User: The target is inositol-1-monophosphatase from Acidobacteriota.

Target sequence: MFNVTLGLERAGELVAGVIYDPIRQELFTAERGAGAYLNNRRIRVSDVQQLGDSLASTGFPSRKRHHNVNIHFYYQLAMASHGVRRTGSAAIDLAYVACGRLDFFWEFGLKPWDMAAGSLIVQEAGGRVSDMKGAPHSVTGSEHLLADNGALHGQVLEIFDEIFHGQFRATMPSIG

Starting minibinder: GIDEVLYTNRLDEDGERISITIEYNDDGTLTVYVTYNDDDEVEVYTVKIESLSDFLDFAIEVLLQ

Structure prediction before any mutation:
């Protein structure tokens, strides 16, 4: 998945964001206080209210990680949601949350350029952004992220908190 | 000094991070310094960003190629 991102921060505040997908010719933009847009049309997050009806996305750290903790989260969220997708780009996943193609996104091991533009675009589309423990998200300080449509925020964080404490709603399935 | 930070995934042709710094000018324009990893040359742009459209034009023409 090819994309280009630009996020402008002024005095510690994200003020403008661009995510461009040249293959699909989709330009996602936001300016603080002015809303979010896809090819100059106003976009908003989805209105999905229940986790069981939701579509999510995530990705996995690069091969330089020795322990892939996201597998625990992937399994639990795949069982609790309607489905989990993998686009291969955190920026595109954030843009898709902003335009309602996805209902939430989470990932570990993100860099500032993965999160800056998309975080603003989600927020300007009426969504929520935090780290995966619900703390305020920092482009330079946070290494994991949850972005969602707002309505799902608490439901997703509850499952994350359970997993962080070794509690799992879904058990391993029997193969027969 | 540097008043603004531009976050981008833009890489040069060798896959190295392009370095971008921004200075805010007294007249409301920005001076953008773009340094390519293996190049002694620094590309310098002066832009006036009064709207998202101005930012997008700058981004498309200079940084996104």
């Amino acid at each position: 998945m090819f994309n280009v991102t630009l996020g402008l921060e002024r005095a510690g505040e994200l003020v403008a964001g661009v995510i461009y997908d040249p293959i699909r010719q989709e330009l996602f933009t936001a300016e603080r206080g002015a809303g979010a847009y896809l090819n100059n049309r106003r976009i908003r997050v989805s209105d999905v209210q229940q986790l069981g009806d939701s579509l999510a996305s995530t990705g996995f750290p690069s091969r330089k990680r020795h322990h892939n903790v996201n597998i625990h989260f992937y399994y639990q969220l795949a069982m609790a949601s309607h489905g989990v997708r993998r686009t291969g780009s955190a920026a595109i996943d954030l843009a898709y949350v902003a335009c309602g193609r996805l209902d939430f996104f989470w990932e570990f091991g993100l860099k500032p350029w993965d999160m800056a533009a998309g975080s603003l675009i989600v927020q300007e589309a009426g969504g929520r952004v935090s780290d995966m423990k619900g703390a305020p998200h920092s482009v330079t300080g946070s290494e994991h992220l949850l972005a969602d449509n707002g309505a799902l925020h608490g439901q997703v964080l509850e499952i994350f908190d359970e997993i962080f404490h070794g509690q799992f709603r879904a058990t391993m399935p029997s193969i027969g | 000094g540097i008043d603004e930070v531009l976050y981008t995934n833009r890489l040069d042709e060798d896959g190295e991070r392009i370095s971008i710094t921004i200075e805010y000018n007294d007249d409301g324009t920005l001076t953008v310094y773009v340094t390519y990893n293996d190049d002694d040359e620094v590309e310098v742009y002066t832009v006036k960003i009064e709207s998202l459209s101005d930012f997008l034009d700058f981004a498309i023409e200079v940084l996104l190629q």

All structures and binding outcomes here are computed, not measured.

The first candidate carries N9->F and L64->N. Binder N9 hydrogen-bonds to the backbone of target N3 and T5 and touches V4 and W113, while L64 rests on target V4 and L6. What happens?

Model: Predicted binding is reduced, and no reliable pose emerges. Phenylalanine cannot make those side-chain hydrogen bonds and asparagine suits a hydrophobic patch poorly, so either could be responsible.

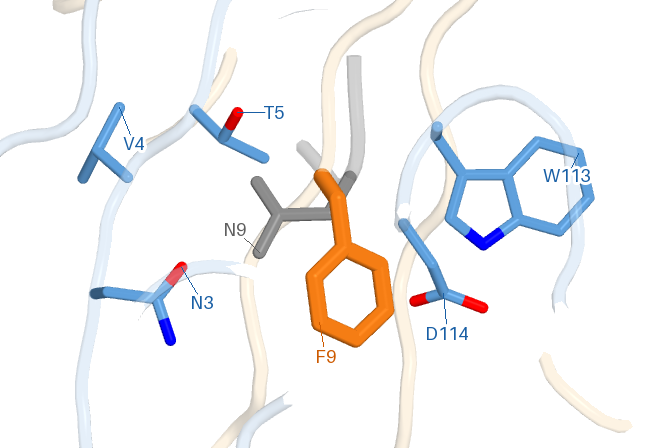
N9->F near target N3, T5 and W113, with the old side chain gray, the new one orange and target residues blue. The close-ups each come from a single predicted structure, whose polar contacts are dashed; only those that persist from model to model count as bonds in the text.

User: What about Y7->S with A59->Y? Binder Y7 pairs with target G7, hydrogen-bonds to E9 and lies against P112, W113, A116, V139 and T140. A59 touches target L6.

Model: This comes out behind in the prediction, with uncertain placement. Serine probably leaves the ring's pocket empty, though Y59 might also crowd the interface.

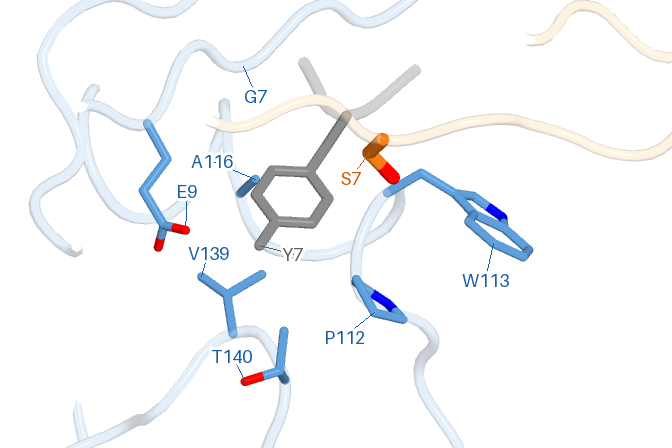
Y7->S laid onto the parent's pose, near target E9, P112 and W113.

User: And L56->V with L64->V? These helix leucines touch target V18 and T29, and V4 and L6, respectively.

Model: Predicted binding is essentially unchanged. V56 meets target L27 and V64 keeps V4, suggesting that smaller hydrophobic residues suffice.

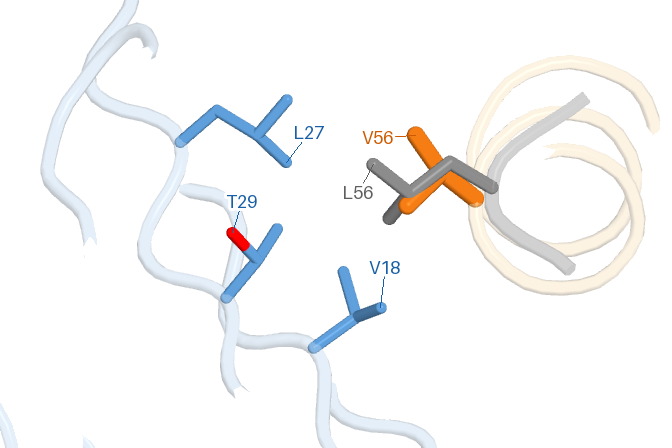
L56->V among target V18, L27 and T29.

User: Next come L6->W and N9->W, both in the first strand. Binder L6 touches target L6 and L8, and N9 bonds to the target backbone.

Model: The pair is expected to hurt, and no dependable pose forms. One or both tryptophans may be too bulky.

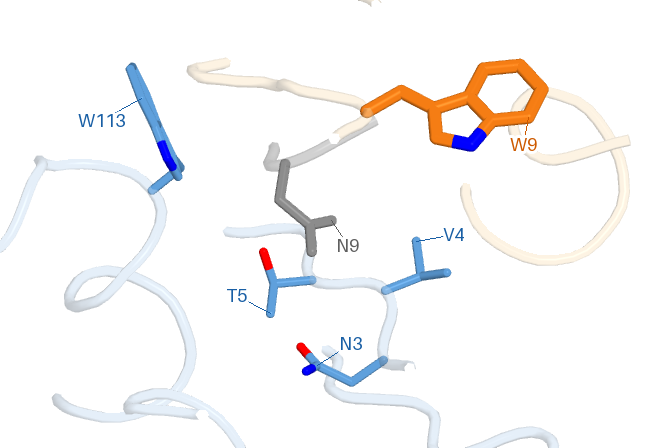
N9->W laid onto the parent's pose, near target N3, T5 and W113.

User: How about L6->A, at that same leucine, with D38->E, in a loop with no lasting target contact?

Model: Predicted binding is improved, making this the parent. A6 keeps only target L6, while binder I22 reaches L8 and S53 hydrogen-bonds to E31. The smaller residue may let its neighbors settle differently, but neither mutation is isolated.

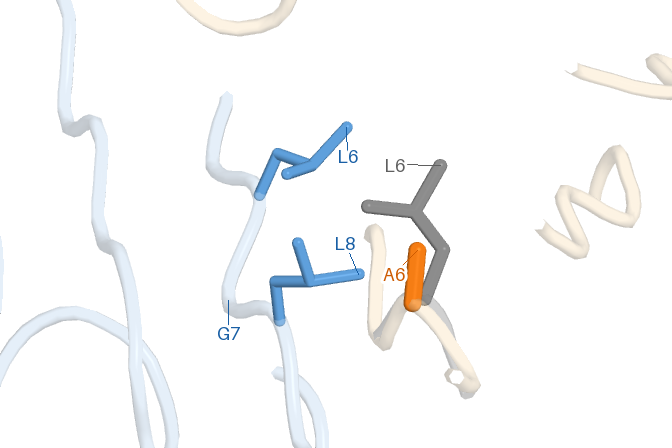
L6->A beside target L6, G7 and L8.

User: Now T8->V, with the reversal E38->D? Binder T8 hydrogen-bonds to target T5's backbone and touches L6. E38 has no regular partner.

Model: This comes out ahead in the prediction and becomes the parent. The pose shifts: V8 stays on target L6, D38 hydrogen-bonds to W113, and binder L11 pairs with N3 as D12 and E13 reach F2. The longer strand pairing may explain the gain.

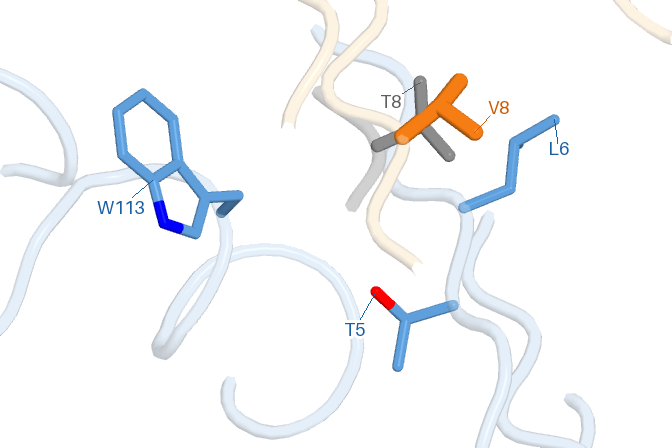
T8->V near target T5, L6 and W113.

User: What does L11->I do, where the binder's backbone pairs with target N3?

Model: Predicted binding holds about level. The pairing survives, as it needs no particular side chain. The parent stays.

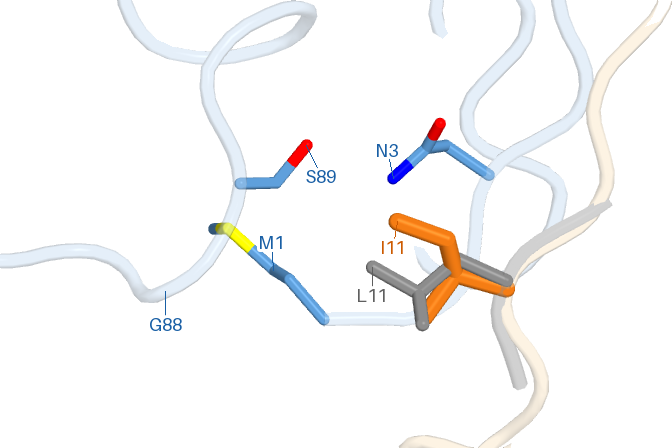
L11->I near target M1, N3 and S89.

User: Consider N9->S with S19->G. Binder N9 now pairs with target T5 and touches W113. S19, in the second strand, touches and hydrogen-bonds to W113.

Model: Together they are predicted to boost binding, and both carry forward. S9 keeps those contacts and adds a hydrogen bond to T5. G19 only grazes W113, but binder T35 now meets it. Trimming these side chains may accommodate the tryptophan better.

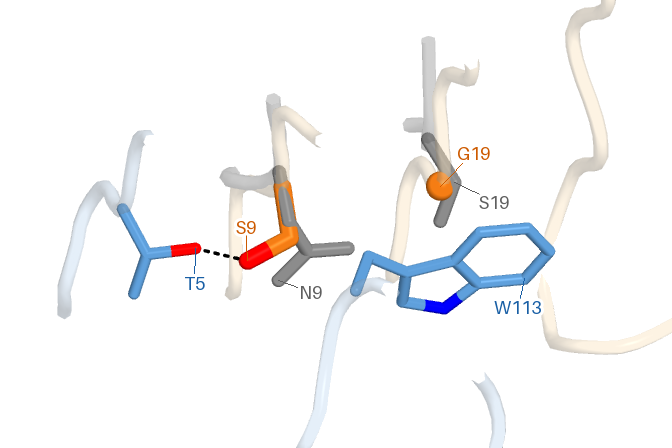
N9->S and S19->G around target T5 and W113.

User: And R10->F? Binder R10 lies against target F2 and V4.

Model: The prediction hardly moves. F10 keeps V4 but loses F2, so the charge appears dispensable and the ring brings no evident advantage.

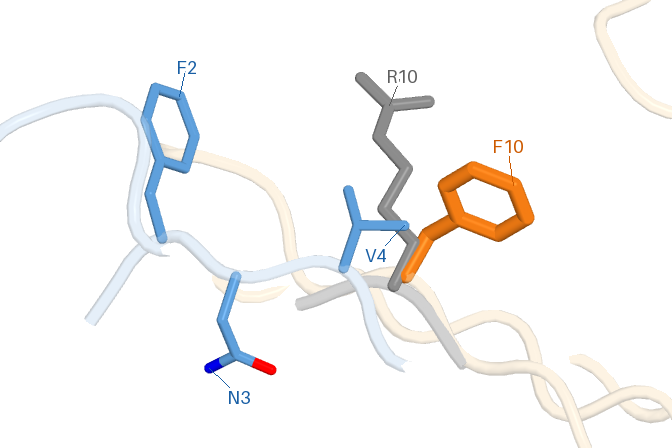
R10->F near target F2, N3 and V4.

User: What about Y7->L with L11->I? Binder Y7 occupies its pocket and bonds to target E9, while L11 pairs with N3.

Model: This candidate is predicted to bind worse. L7 keeps target G7, P112, W113 and A116 but loses E9 and V139. Since L11->I alone is neutral in an earlier parent, losing tyrosine's reach and hydroxyl is the likely cause.

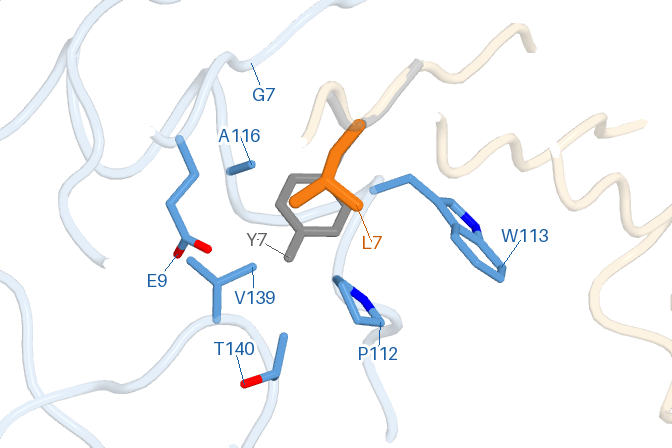
Y7->L among target E9, P112, W113 and V139.

User: Next is E4->Y. Binder E4 lies against target R10 and forms a salt bridge with it.

Model: It is expected to help, and becomes the parent. Y4 hydrogen-bonds to R10 and rests against it, while binder F55 gains target L8 and L63 gains V4 and T5. An aromatic face plausibly suits arginine's flat, charged end.

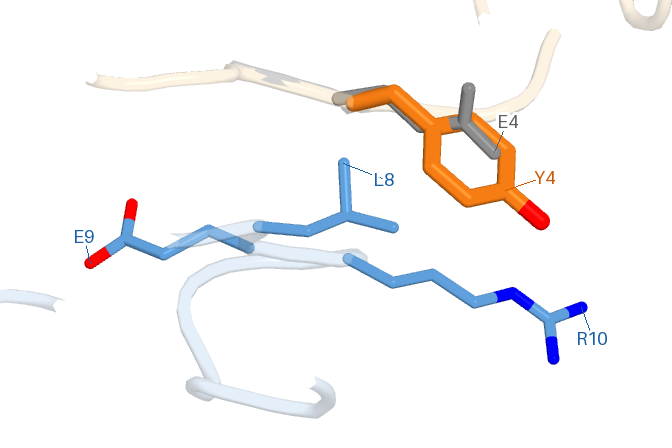
E4->Y beside target L8, E9 and R10.

User: How do I20->L and L63->F fare? Binder I20 only brushes target W113, and L63, in the helix, covers V4, T5 and L6.

Model: They are predicted to diminish binding. F63 keeps those contacts and adds target V18, while L20 remains marginal. The contacts don't explain the loss.

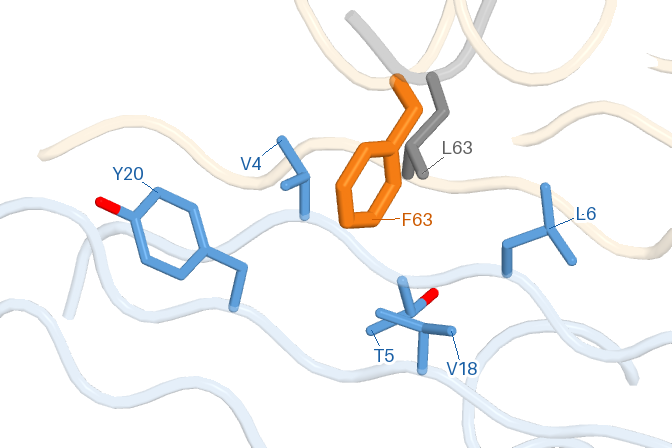
L63->F near target V4, T5, L6 and V18.

User: What about Y7->N alone, replacing the ring that spans target E9, P112 and W113?

Model: Predicted binding is sharply reduced, with no trustworthy pose. Asparagine can hydrogen-bond but is probably too short and polar for this pocket.

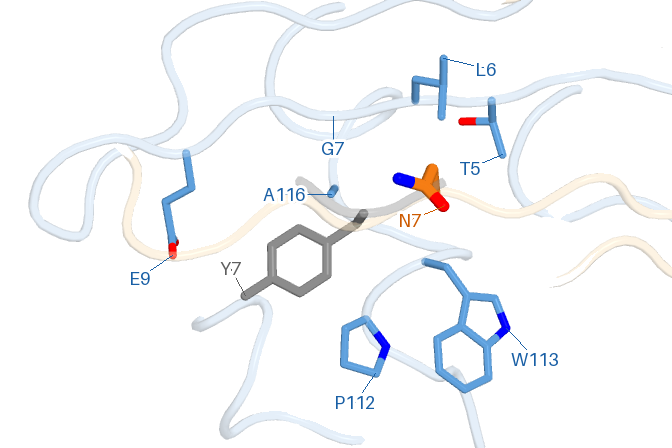
Y7->N near target E9, P112 and W113.

User: And D3->Q with Y7->D? Binder D3 pairs with target A11 through its backbone, and Y7 fills the same pocket.

Model: This falls far behind in the prediction and has no settled placement. Aspartate probably fares badly among hydrophobic residues and near target E9, though Q3 may contribute.

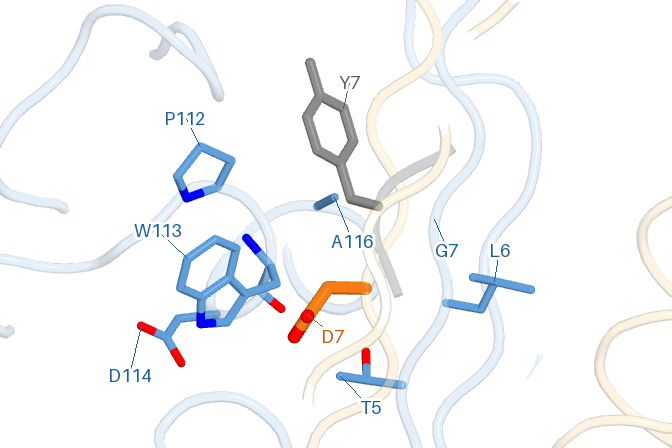
Y7->D near target P112, W113 and D114.

User: Now S9->I with E13->N? Binder S9 bonds to target T5 and touches W113, while E13, in a loop, touches F2.

Model: Predicted binding is about the same. I9 keeps the backbone bonds and lies against T5 and W113, so serine's hydroxyl seems optional. N13 loses F2, which binder L11 picks up.

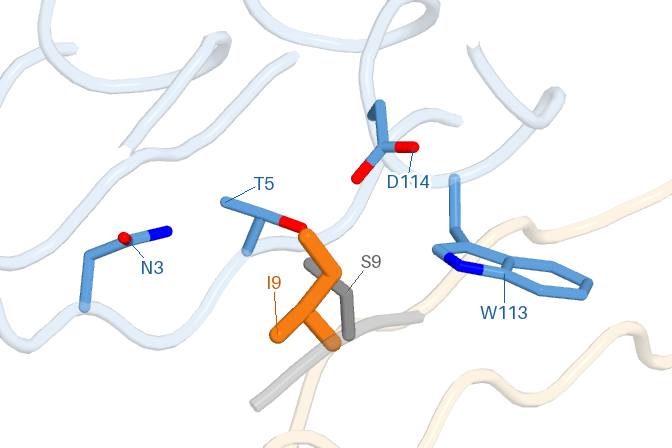
S9->I near target N3, T5 and W113.

User: What of I2->T with Y7->D? Binder I2 makes no persistent contact, while Y7 sits against target P112 and W113.

Model: The candidate is predicted to bind far worse, without a reliable pose. Aspartate failing alongside different partners points to the missing tyrosine.

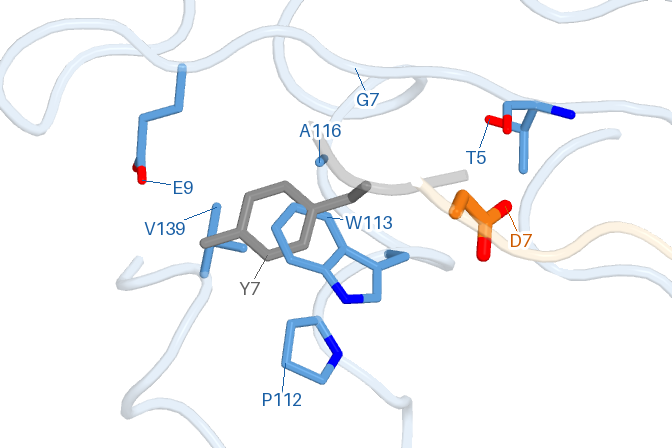
Y7->D near target E9, P112, W113 and V139.

User: And V8->I with S9->A? Binder V8 only skims target T5, L6 and W113, and S9 bonds to T5 and touches W113.

Model: Predicted binding is effectively unchanged. I8 rests on target L6, and A9 keeps W113 and the backbone bonds to T5, which likely matter more than the hydroxyl.

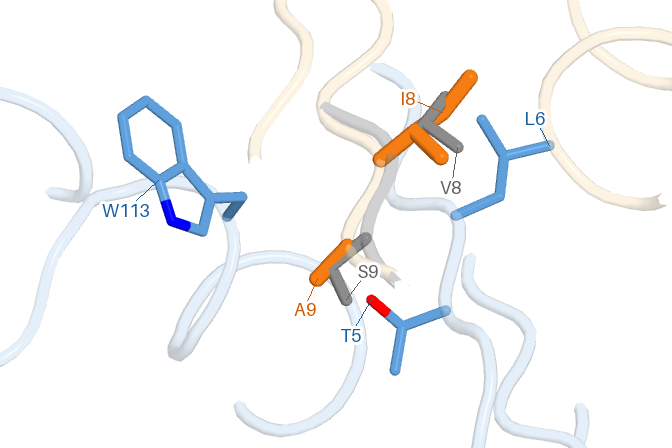
V8->I and S9->A near target T5, L6 and W113.

User: What about D3->E with D38->E? Binder D3 pairs with target A11, and D38 now sits near the like-charged target D114.

Model: This is predicted to bind better and becomes the parent. E3 keeps the pairing, and E38 just grazes target S62. Binder R17 gains hydrogen bonds to the M1 and N3 backbone, while L11 loses N3. Eased repulsion may help, but swaps at 38 accompany gains in both directions, so credit is uncertain.

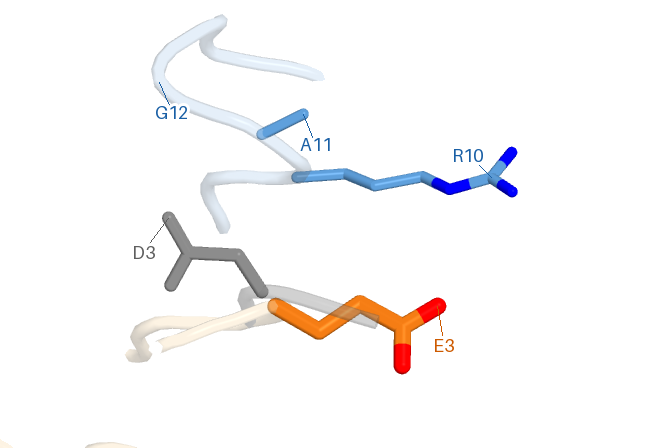
D3->E near target R10, A11 and G12.

User: Which design is best overall, and what does this target want?

Model: That last candidate is predicted to bind far better than the start, with a confidently modelled interface. It carries D3->E, E4->Y, L6->A, T8->V, N9->S, S19->G and D38->E.

Final sequence: GIEYVAYVSRLDEDGERIGITIEYNDDGTLTVYVTYNEDDEVEVYTVKIESLSDFLDFAIEVLLQ

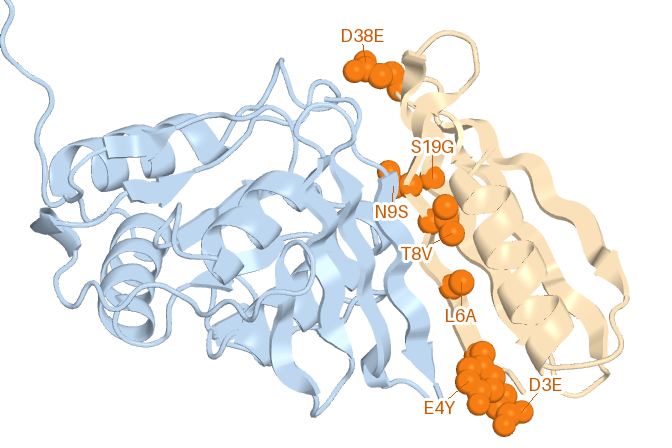
The final complex, with the target pale blue, the binder pale orange and side chains that differ from the start as orange spheres.

The predictions favor a binder strand whose positions 3, 5, 7 and 9 pair with target A11, E9, G7 and T5. Its anchor is Y7, filling the pocket around target P112 and W113 and bonding to E9. Every candidate replacing it falls behind.

They also favor tyrosine over glutamate at binder position 4, against target R10. Position 9 accepts serine, alanine or isoleucine beside W113. Moderate hydrophobic residues at 8 and 63, together with F55, cover target V4, L6 and L8, while positions 10 and 11 tolerate the swaps tried.

Above all, the predictions argue against short polar or acidic residues at 7. Large aromatics at 6, 9, 59 and 63 also look unfavorable, though each appears only alongside another mutation.